Scientist: An asparagine sits just past the end of a helix in our target, a redoxin domain-containing protein from Hyphomicrobiales, and an antibody Fv is modelled against that spot.

The target sequence is: MAPDQRHDVHANAEQQAGDHRGKRGASLTAFAGKPVVVSLWASGCPSCRREMPMMAEAAAAPKDVTYLFVDQGERRAAIEAYLASQNLMLPNLLLDSRQDVARHYAMPGLPGTLSIGADGKLRSTHVGEISREALAAAISRLVAE

The starting Fv is: VH: EVQLVESGGGLIQPGGSLRLSCVVSGFTVQAYLMSWIRQAPGKGLEWVSVILSERRIEYADSVKGRFTISRDSSQNTLYLQMNSLRAEDTAVYYCARGNFKPDAWGQGTLVTVSS VL: DIQMTQSPSPLSASVGDRVTITCQASQDISNHLNWYQQKPGKAPKLLIHDASTLQAGVPSRFSGSGSGTDFTFTISSLQPEDIATYYCQQSVTVHVTFGGGTKVEIK

Computed backbone of the complex, before any changes:
């Protein structure tokens, strides 16, 4: 299975996800030009909640990598309530209410982590809860390109 | 583990300026909502400001236009720039992690505004 | 802003007594209410969030109840180390507000 993975990123770029901060949704292509880590998550997912503080810390660090937090199948109110309850701030929080991104990348469940190169091609996926070490390894591979 | 340490308080005359600093450890200042809460001597707690993101900041009406909250991720530090200080700004100023449920607080730094 | 009214203030009690503090919100805040303990010269400490959920490490003699506009904080058996001022806080709006505080003293 080796179709041109640039098409996969462009297809997802047509999917609009709403910004919970009151801005209109952003196309995924707006993040092209740097490696991208996409976190597919939901506040109702226990293993997503376990990894979210670590993911927020990683995303807060200065890096040559863009993090996207793409919430799967939830309304803005639920997401905002969860983040407020944990005192967390996530950068690039996007809504995917129809779960089109998870479906596009054939992710079998949540959480999921996508590693996307600066060229917009998918490099790897991680299914399930990701450790600090596994995330760091994925980042290192992306940056070394 | 989690610690917040405020500094920069002192005695200042009305109309003066001070900058408070809050150095945090055990977490990254950029990953959390961060707040300033104050307590006048012998009085209750009063919310002052929150930074929700680089573009979303809120202030109590009593300080809006005079106080500025900011942060520096490279130094893991939260700031409160206080200008045009008034006697009623006299308080212990706490920095806190969170806003809706502040779950970690510093020891506070005393600001006294007196002629 | 949402007004938070605490009573009693102050409160004197003996070691072993059941202590009850009430907090009333000026509007319906559902269960979005937190309780803090502040000892003299110290920062506040979060004890209870969402009206009734204890923070980890908080002794079970502390409890909270209520919803809507009327909330209750209880110490089932007052200990000497519980001498402090207690505050309620609404967490509905970004501009959070605190009650006036209840100072608990040993009689």
């Amino acid at each position: 299975m080796a179709p041109d993975q640039r098409h996969d990123v462009h297809a997802n770029a047509e999917q609009q996800a709403g910004d919970h901060r009151g801005k209109r949704g952003a196309s995924l292509t707006a993040f092209a030009g740097k490696p991208v880590v996409v976190s597919l998550w939901a506040s109702g997912c226990p293993s997503c909640r376990r990894e979210m503080p670590m993911m927020a810390e990683a995303a807060a660090a200065p890096k040559d990598v863009t993090y996207l937090f793409v919430d799967q199948g939830e309304r803005r109110a639920a997401i905002e309530a969860y983040l407020a309850s944990q005192n967390l701030m996530l950068p690039n929080l996007l809504l995917d209410s129809r779960q089109d991104v998870a479906r596009h990348y054939a992710m079998p469940g949540l959480p999921g982590t996508l590693s996307i190169g600066a060229d917009g091609k998918l490099r790897s996926t991680h299914v399930g809860e990701i450790s600090r070490e596994a995330l760091a390894a994925a980042i290192s591979r992306l940056v070394a390109e | 583990e989690v610690q917040l340490v405020e500094s920069g308080g002192g005695l200042i005359q009305p109309g003066g300026s001070l900058r408070l600093s809050c150095v945090v450890s055990g977490f990254t200042v950029q990953a959390y909502l961060m707040s300033w809460i104050r307590q006048a001597p012998g009085k209750g707690l009063e919310w002052v400001s929150v930074i929700l993101s680089e573009r979303r900041i809120e202030y109590a009406d009593s300080v809006k236009g005079r106080f500025t909250i900011s942060r520096d991720s490279s130094q893991n530090t939260l700031y409160l720039q206080m200008n045009s200080l008034r006697a009623e700004d006299t308080a212990v100023y706490y920095c806190a992690r969170g806003n809706f449920k502040p779950d970690a607080w510093g020891q506070g730094t005393l600001v006294t505004v007196s002629s | 802003d949402i007004q938070m009214t605490q009573s009693p203030s102050p409160l004197s009690a003996s070691v072993g007594d059941r202590v009850t503090i009430t907090c009333q919100a000026s509007q319906d805040i559902s269960n979005h209410l937190n309780w803090y303990q502040q000892k003299p010269g110290k920062a506040p400490k979060l004890l209870i969030h969402d009206a009734s959920t204890l923070q980890a490490g908080v002794p079970s003699r502390f409890s909270g109840s209520g919803s809507g506009t009327d909330f209750t904080f209880t110490i089932s058996s007052l200990q000497p180390e519980d001498i402090a001022t207690y505050y309620c806080q609404q967490s509905v709006t970004v501009h959070v507000t605190f009650g006036g505080g209840t100072k608990v003293e040993i009689k």

What holds them together?

Colleague: All the structures and binding outcomes here are computed, not measured. Numbering runs sequentially along each chain. The asparagine is target N87, which hydrogen bonds with VH D103 and the backbones of VH L33 and K101. CDR-H1 also reaches target A56, E57, L88 and M89, while CDR-H3 meets target A84 and S85.

Scientist: What does VH D103S do to that arrangement?

Colleague: D103, in CDR-H3, hydrogen bonds to target N87. With serine, predicted affinity decreases, and no reliable pose emerges. Serine is shorter and uncharged, so it probably cannot replace the carboxylate as a partner for the asparagine amide.

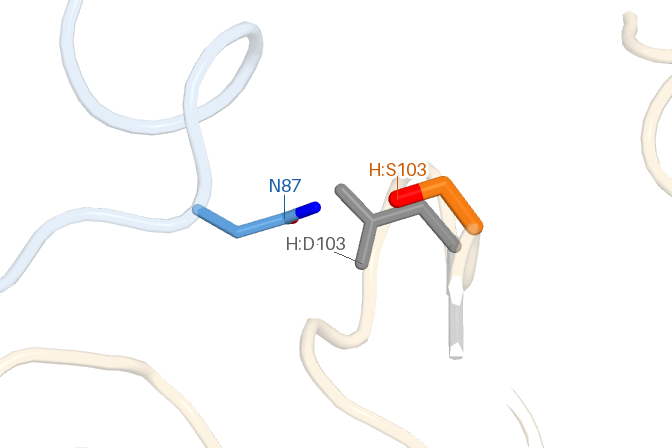
VH D103S near target N87, with the old side chain gray, the new one orange and target residues blue. Only one of the repeated predictions is pictured each time, with dashes for its possible hydrogen bonds; a bond that most other predictions lack is treated as absent in the text.

Scientist: And VH S53Y, in CDR-H2?

Colleague: S53 only grazes target M89. The mutation is computed to be unfavorable, and the variant has no dependable placement. An aromatic ring may need more room than this turn offers. The starting design remains the current lead.

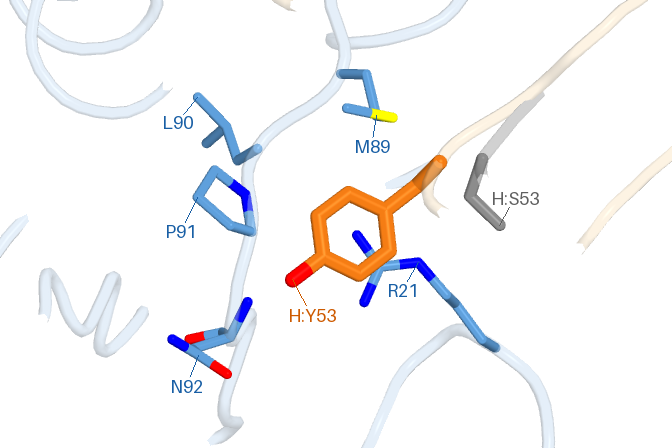
VH S53Y laid onto the earlier design's pose, near target M89, L90, P91 and N92.

Scientist: What about VH R55T in the same loop?

Colleague: R55 has no persistent contact with the target. Predicted affinity increases, making this variant the current lead. Threonine has no persistent contact either, but the pose shifts. Removing a long, charged side chain might let the loop settle differently, though the contacts don't explain the gain.

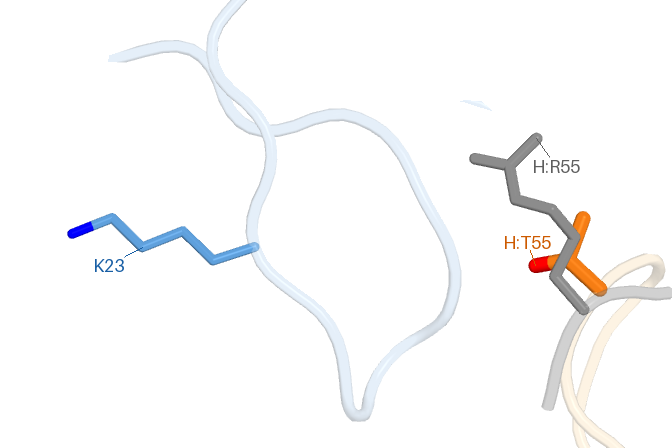
VH R55T with target K23.

Scientist: Suppose we add VH L33M.

Colleague: In the current lead, this CDR-H1 leucine rests against target L88 and M89, and its backbone bonds to the backbone of N87. Methionine is predicted to stabilize the complex, so it is carried forward. The backbone bond survives, while the packing moves to target A84 and N87. A flexible, unbranched side chain plausibly fits better where the helix ends.

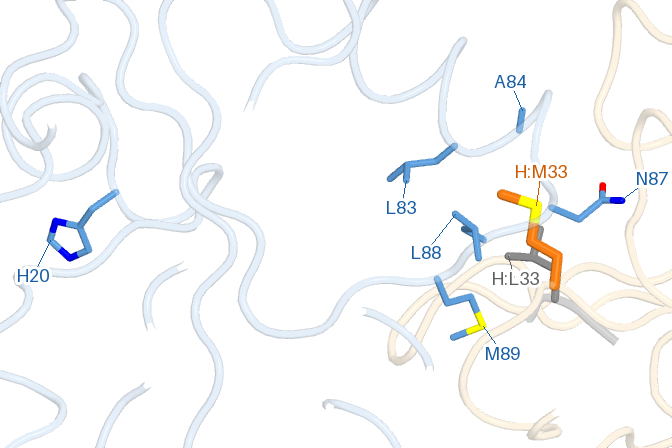
VH L33M among target L83, A84, N87, L88 and M89.

Scientist: How does VH F27W fare together with VH S53R?

Colleague: F27, in CDR-H1, brushes target E57, and S53 brushes target M89. Predicted affinity decreases sharply, with no trustworthy pose. Both mutations add bulk. Crowding at VH 53 would agree with the tyrosine result, but the blame can't be assigned to either mutation alone.

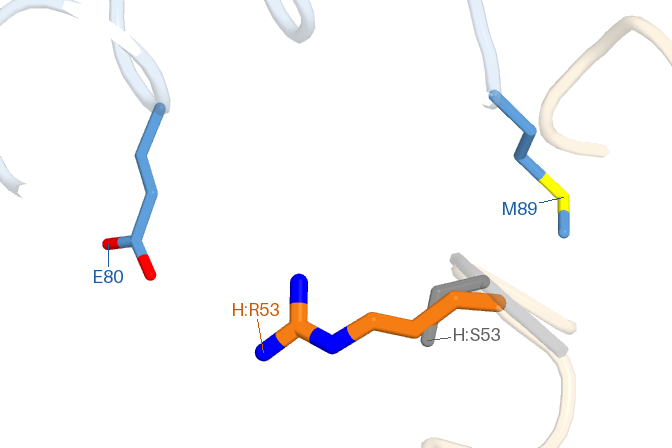
VH S53R with target E80 and M89.

Scientist: And VH F27K with VH D103Y?

Colleague: That replaces the phenylalanine skimming target E57 and the aspartate bonded to target N87. The pair is computed to be strongly unfavorable, and its placement is uncertain. Lysine might seem a good match for a glutamate, but phenylalanine here often supports the fold of CDR-H1. Losing that support, the carboxylate, or both could be responsible.

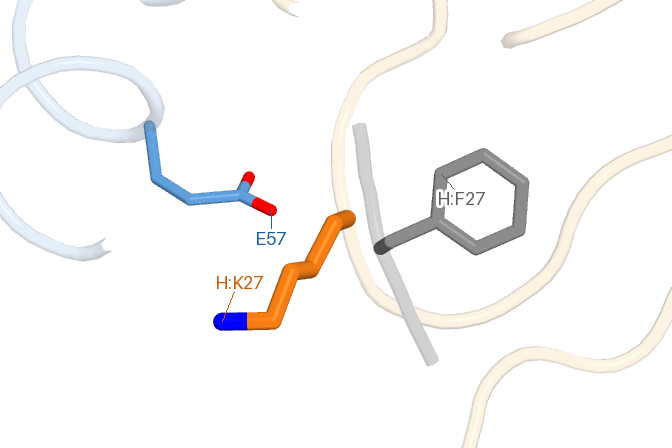
VH F27K laid onto the earlier design's pose, beside target E57.

Scientist: What happens with VH Y32M?

Colleague: Y32, in CDR-H1, lies against target N87 and L88. The mutation is predicted to destabilize the complex, so the current lead stands. Methionine keeps the N87 contact but loses L88, which suggests that a broad ring covers this stretch better than a slender chain.

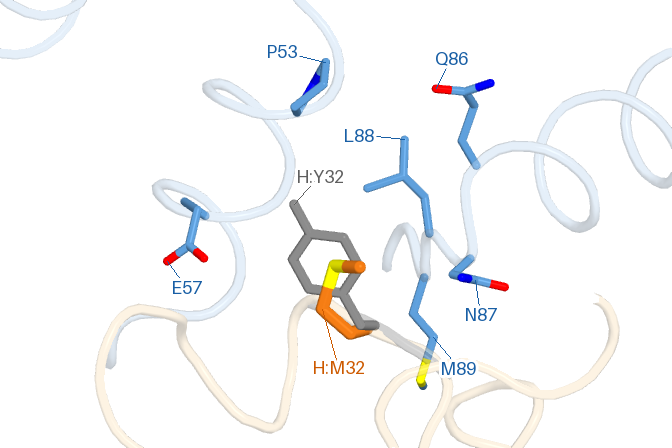
VH Y32M with target E57, N87, L88 and M89.

Scientist: Take VH A31P with VH G98N.

Colleague: A31 nestles against target A56 and E57 and makes a backbone-to-backbone hydrogen bond with M89. G98, in CDR-H3, lightly contacts target N87. Predicted affinity decreases greatly, and no convincing pose remains. Proline restricts the backbone and lacks an amide hydrogen, while asparagine adds a side chain where there was none. Either could disturb the close approach.

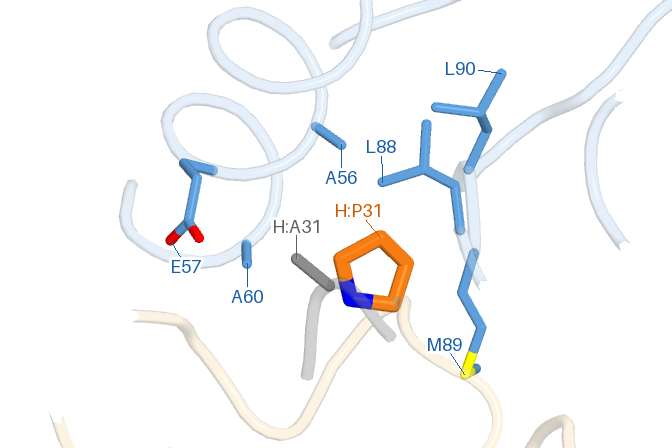
VH A31P laid onto the earlier design's pose, near target A56, E57 and M89.

Scientist: What about VH L52P with VH K101G?

Colleague: L52, in CDR-H2, has a glancing contact with target M89. K101 hydrogen bonds to the backbone of target S85 and uses its own backbone to bond to N87. The combination is computed to be highly unfavorable, with no well-defined pose. Glycine removes the side chain that reaches S85 and may loosen CDR-H3, and proline may distort CDR-H2. Their effects can't be separated.

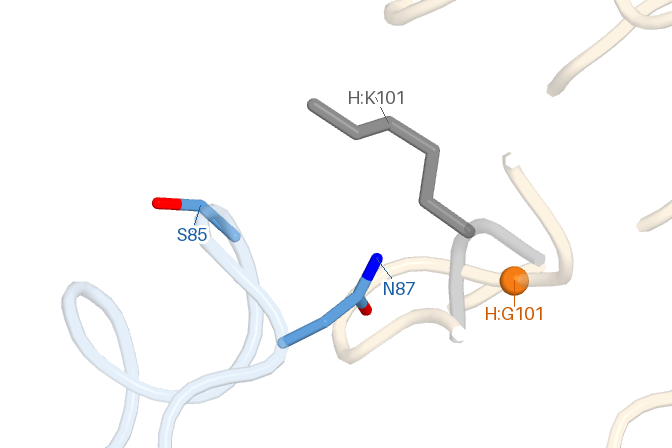
VH K101G laid onto the earlier design's pose, with target S85 and N87.

Scientist: And VH Q30G with VH E54P?

Colleague: Q30, in CDR-H1, leans on target A60, while E54, in CDR-H2, just reaches target M89. Together they are predicted to stabilize the complex, and this becomes the current lead. G30 only skims A60 and M89, and VH R71 loses its M89 contact, but P54 now packs against that methionine. A nonpolar ring probably suits it better than a carboxylate, although the glycine may also contribute.

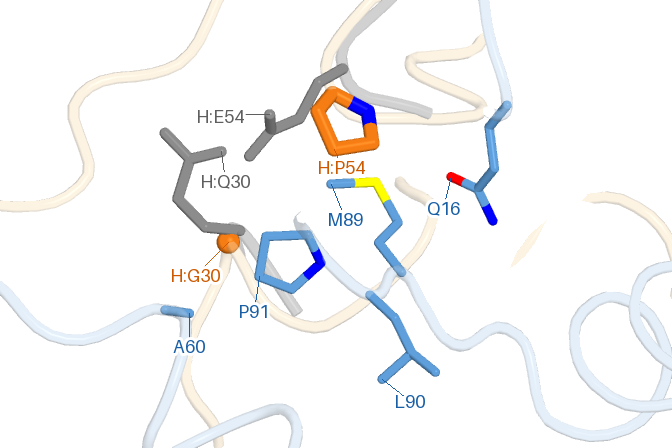
VH E54P and Q30G with target A60, M89, L90 and P91.

Scientist: What do VH T28G and VH Y32W do?

Colleague: In the current lead, T28 in CDR-H1 rests on target E57, and Y32 covers target N87 and L88. Predicted affinity increases, and both mutations are kept. W32 retains that packing and adds a hydrogen bond to E57, G28 bonds to E57 through its backbone, and the VH N99 backbone gains a bond to N87. The indole offers both a broad face and an NH donor, and glycine may help the backbone approach, but neither is tested alone.

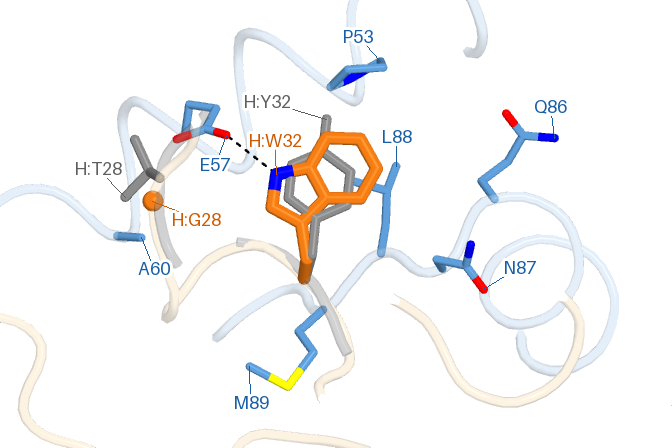
VH Y32W and T28G with target E57, N87 and L88.

Scientist: How about VH R56Q?

Colleague: R56, in CDR-H2, makes no lasting target contact. Glutamine is computed to be unfavorable, so arginine stays. The new residue makes no lasting contact either, leaving the loss unexplained by the interface.

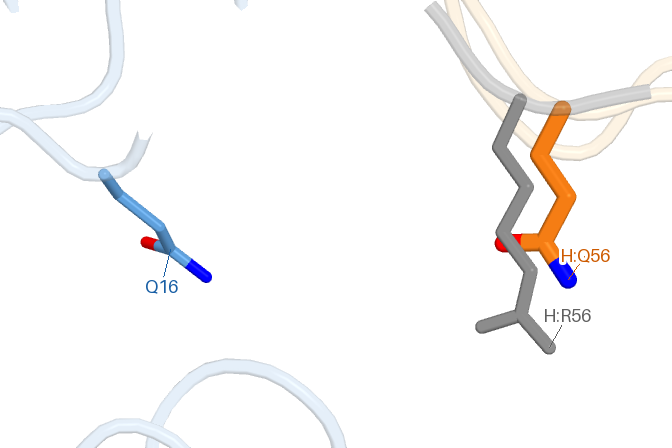
VH R56Q with target Q16.

Scientist: And VH I51R?

Colleague: I51, in CDR-H2, sits against target M89. Predicted affinity is essentially unchanged, and the current lead is retained. Arginine also packs on M89, presumably through its aliphatic stem. The pose shifts, bringing VH F100 against target R6 and V9 and letting VL H32 hydrogen bond to R6, yet these additions bring no clear predicted benefit.

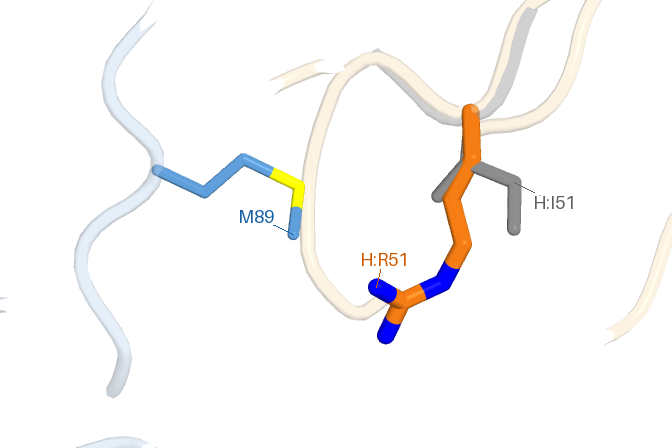
VH I51R beside target M89, with the old binder laid onto the new pose.

Scientist: What about VH R56Y with VH D103L?

Colleague: R56 has no stable partner on the target, while D103 still bonds to target N87. The pair is predicted to destabilize the complex severely, and no credible pose is found. Leucine's side chain cannot hydrogen bond, but both positions have already fared worse when mutated singly, so both may contribute.

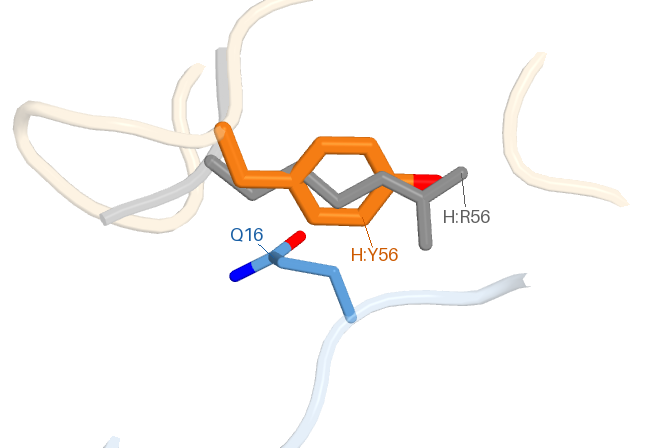
VH R56Y laid onto the earlier design's pose, with target Q16.

Scientist: Which design comes out best overall?

Colleague: The one carrying VH T28G, Q30G, Y32W, L33M, E54P and R55T, with VL unchanged. Its predicted affinity is far above that of the starting design, though the modelled interface is only moderately confident.

Its sequence is: VH: EVQLVESGGGLIQPGGSLRLSCVVSGFGVGAWMMSWIRQAPGKGLEWVSVILSPTRIEYADSVKGRFTISRDSSQNTLYLQMNSLRAEDTAVYYCARGNFKPDAWGQGTLVTVSS VL: DIQMTQSPSPLSASVGDRVTITCQASQDISNHLNWYQQKPGKAPKLLIHDASTLQAGVPSRFSGSGSGTDFTFTISSLQPEDIATYYCQQSVTVHVTFGGGTKVEIK

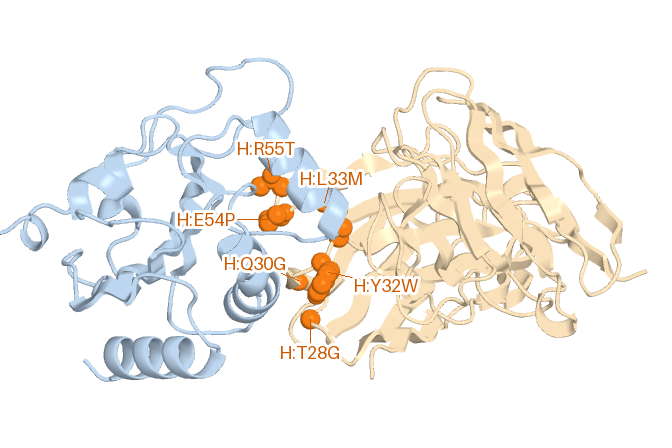
The whole final complex, with the target pale blue, the binder pale orange and side chains that differ from the start as orange spheres.

Scientist: So what does this target want from a binder?

Colleague: The predictions favor surrounding target N87 with hydrogen bonds, from the VH D103 carboxylate and the backbones of VH M33, N99 and K101. They favor a broad aromatic at VH 32, over target N87 and L88, and flexible methionine at VH 33. In the best design, target E57 bonds to VH W32 and the G28 backbone, while VH F100 and K101 hold the helix end at target A84 and S85. Target M89 pairs with the backbone of small VH A31 and meets nonpolar surface from VH I51 and P54.

The predictions argue against replacing VH D103, enlarging VH S53 or giving up the ring at VH 32. They prefer threonine at VH 55 and arginine at VH 56, for unclear reasons. Mutations at VH F27, A31, L52, G98 and K101 also call for caution, though that evidence comes only from paired changes.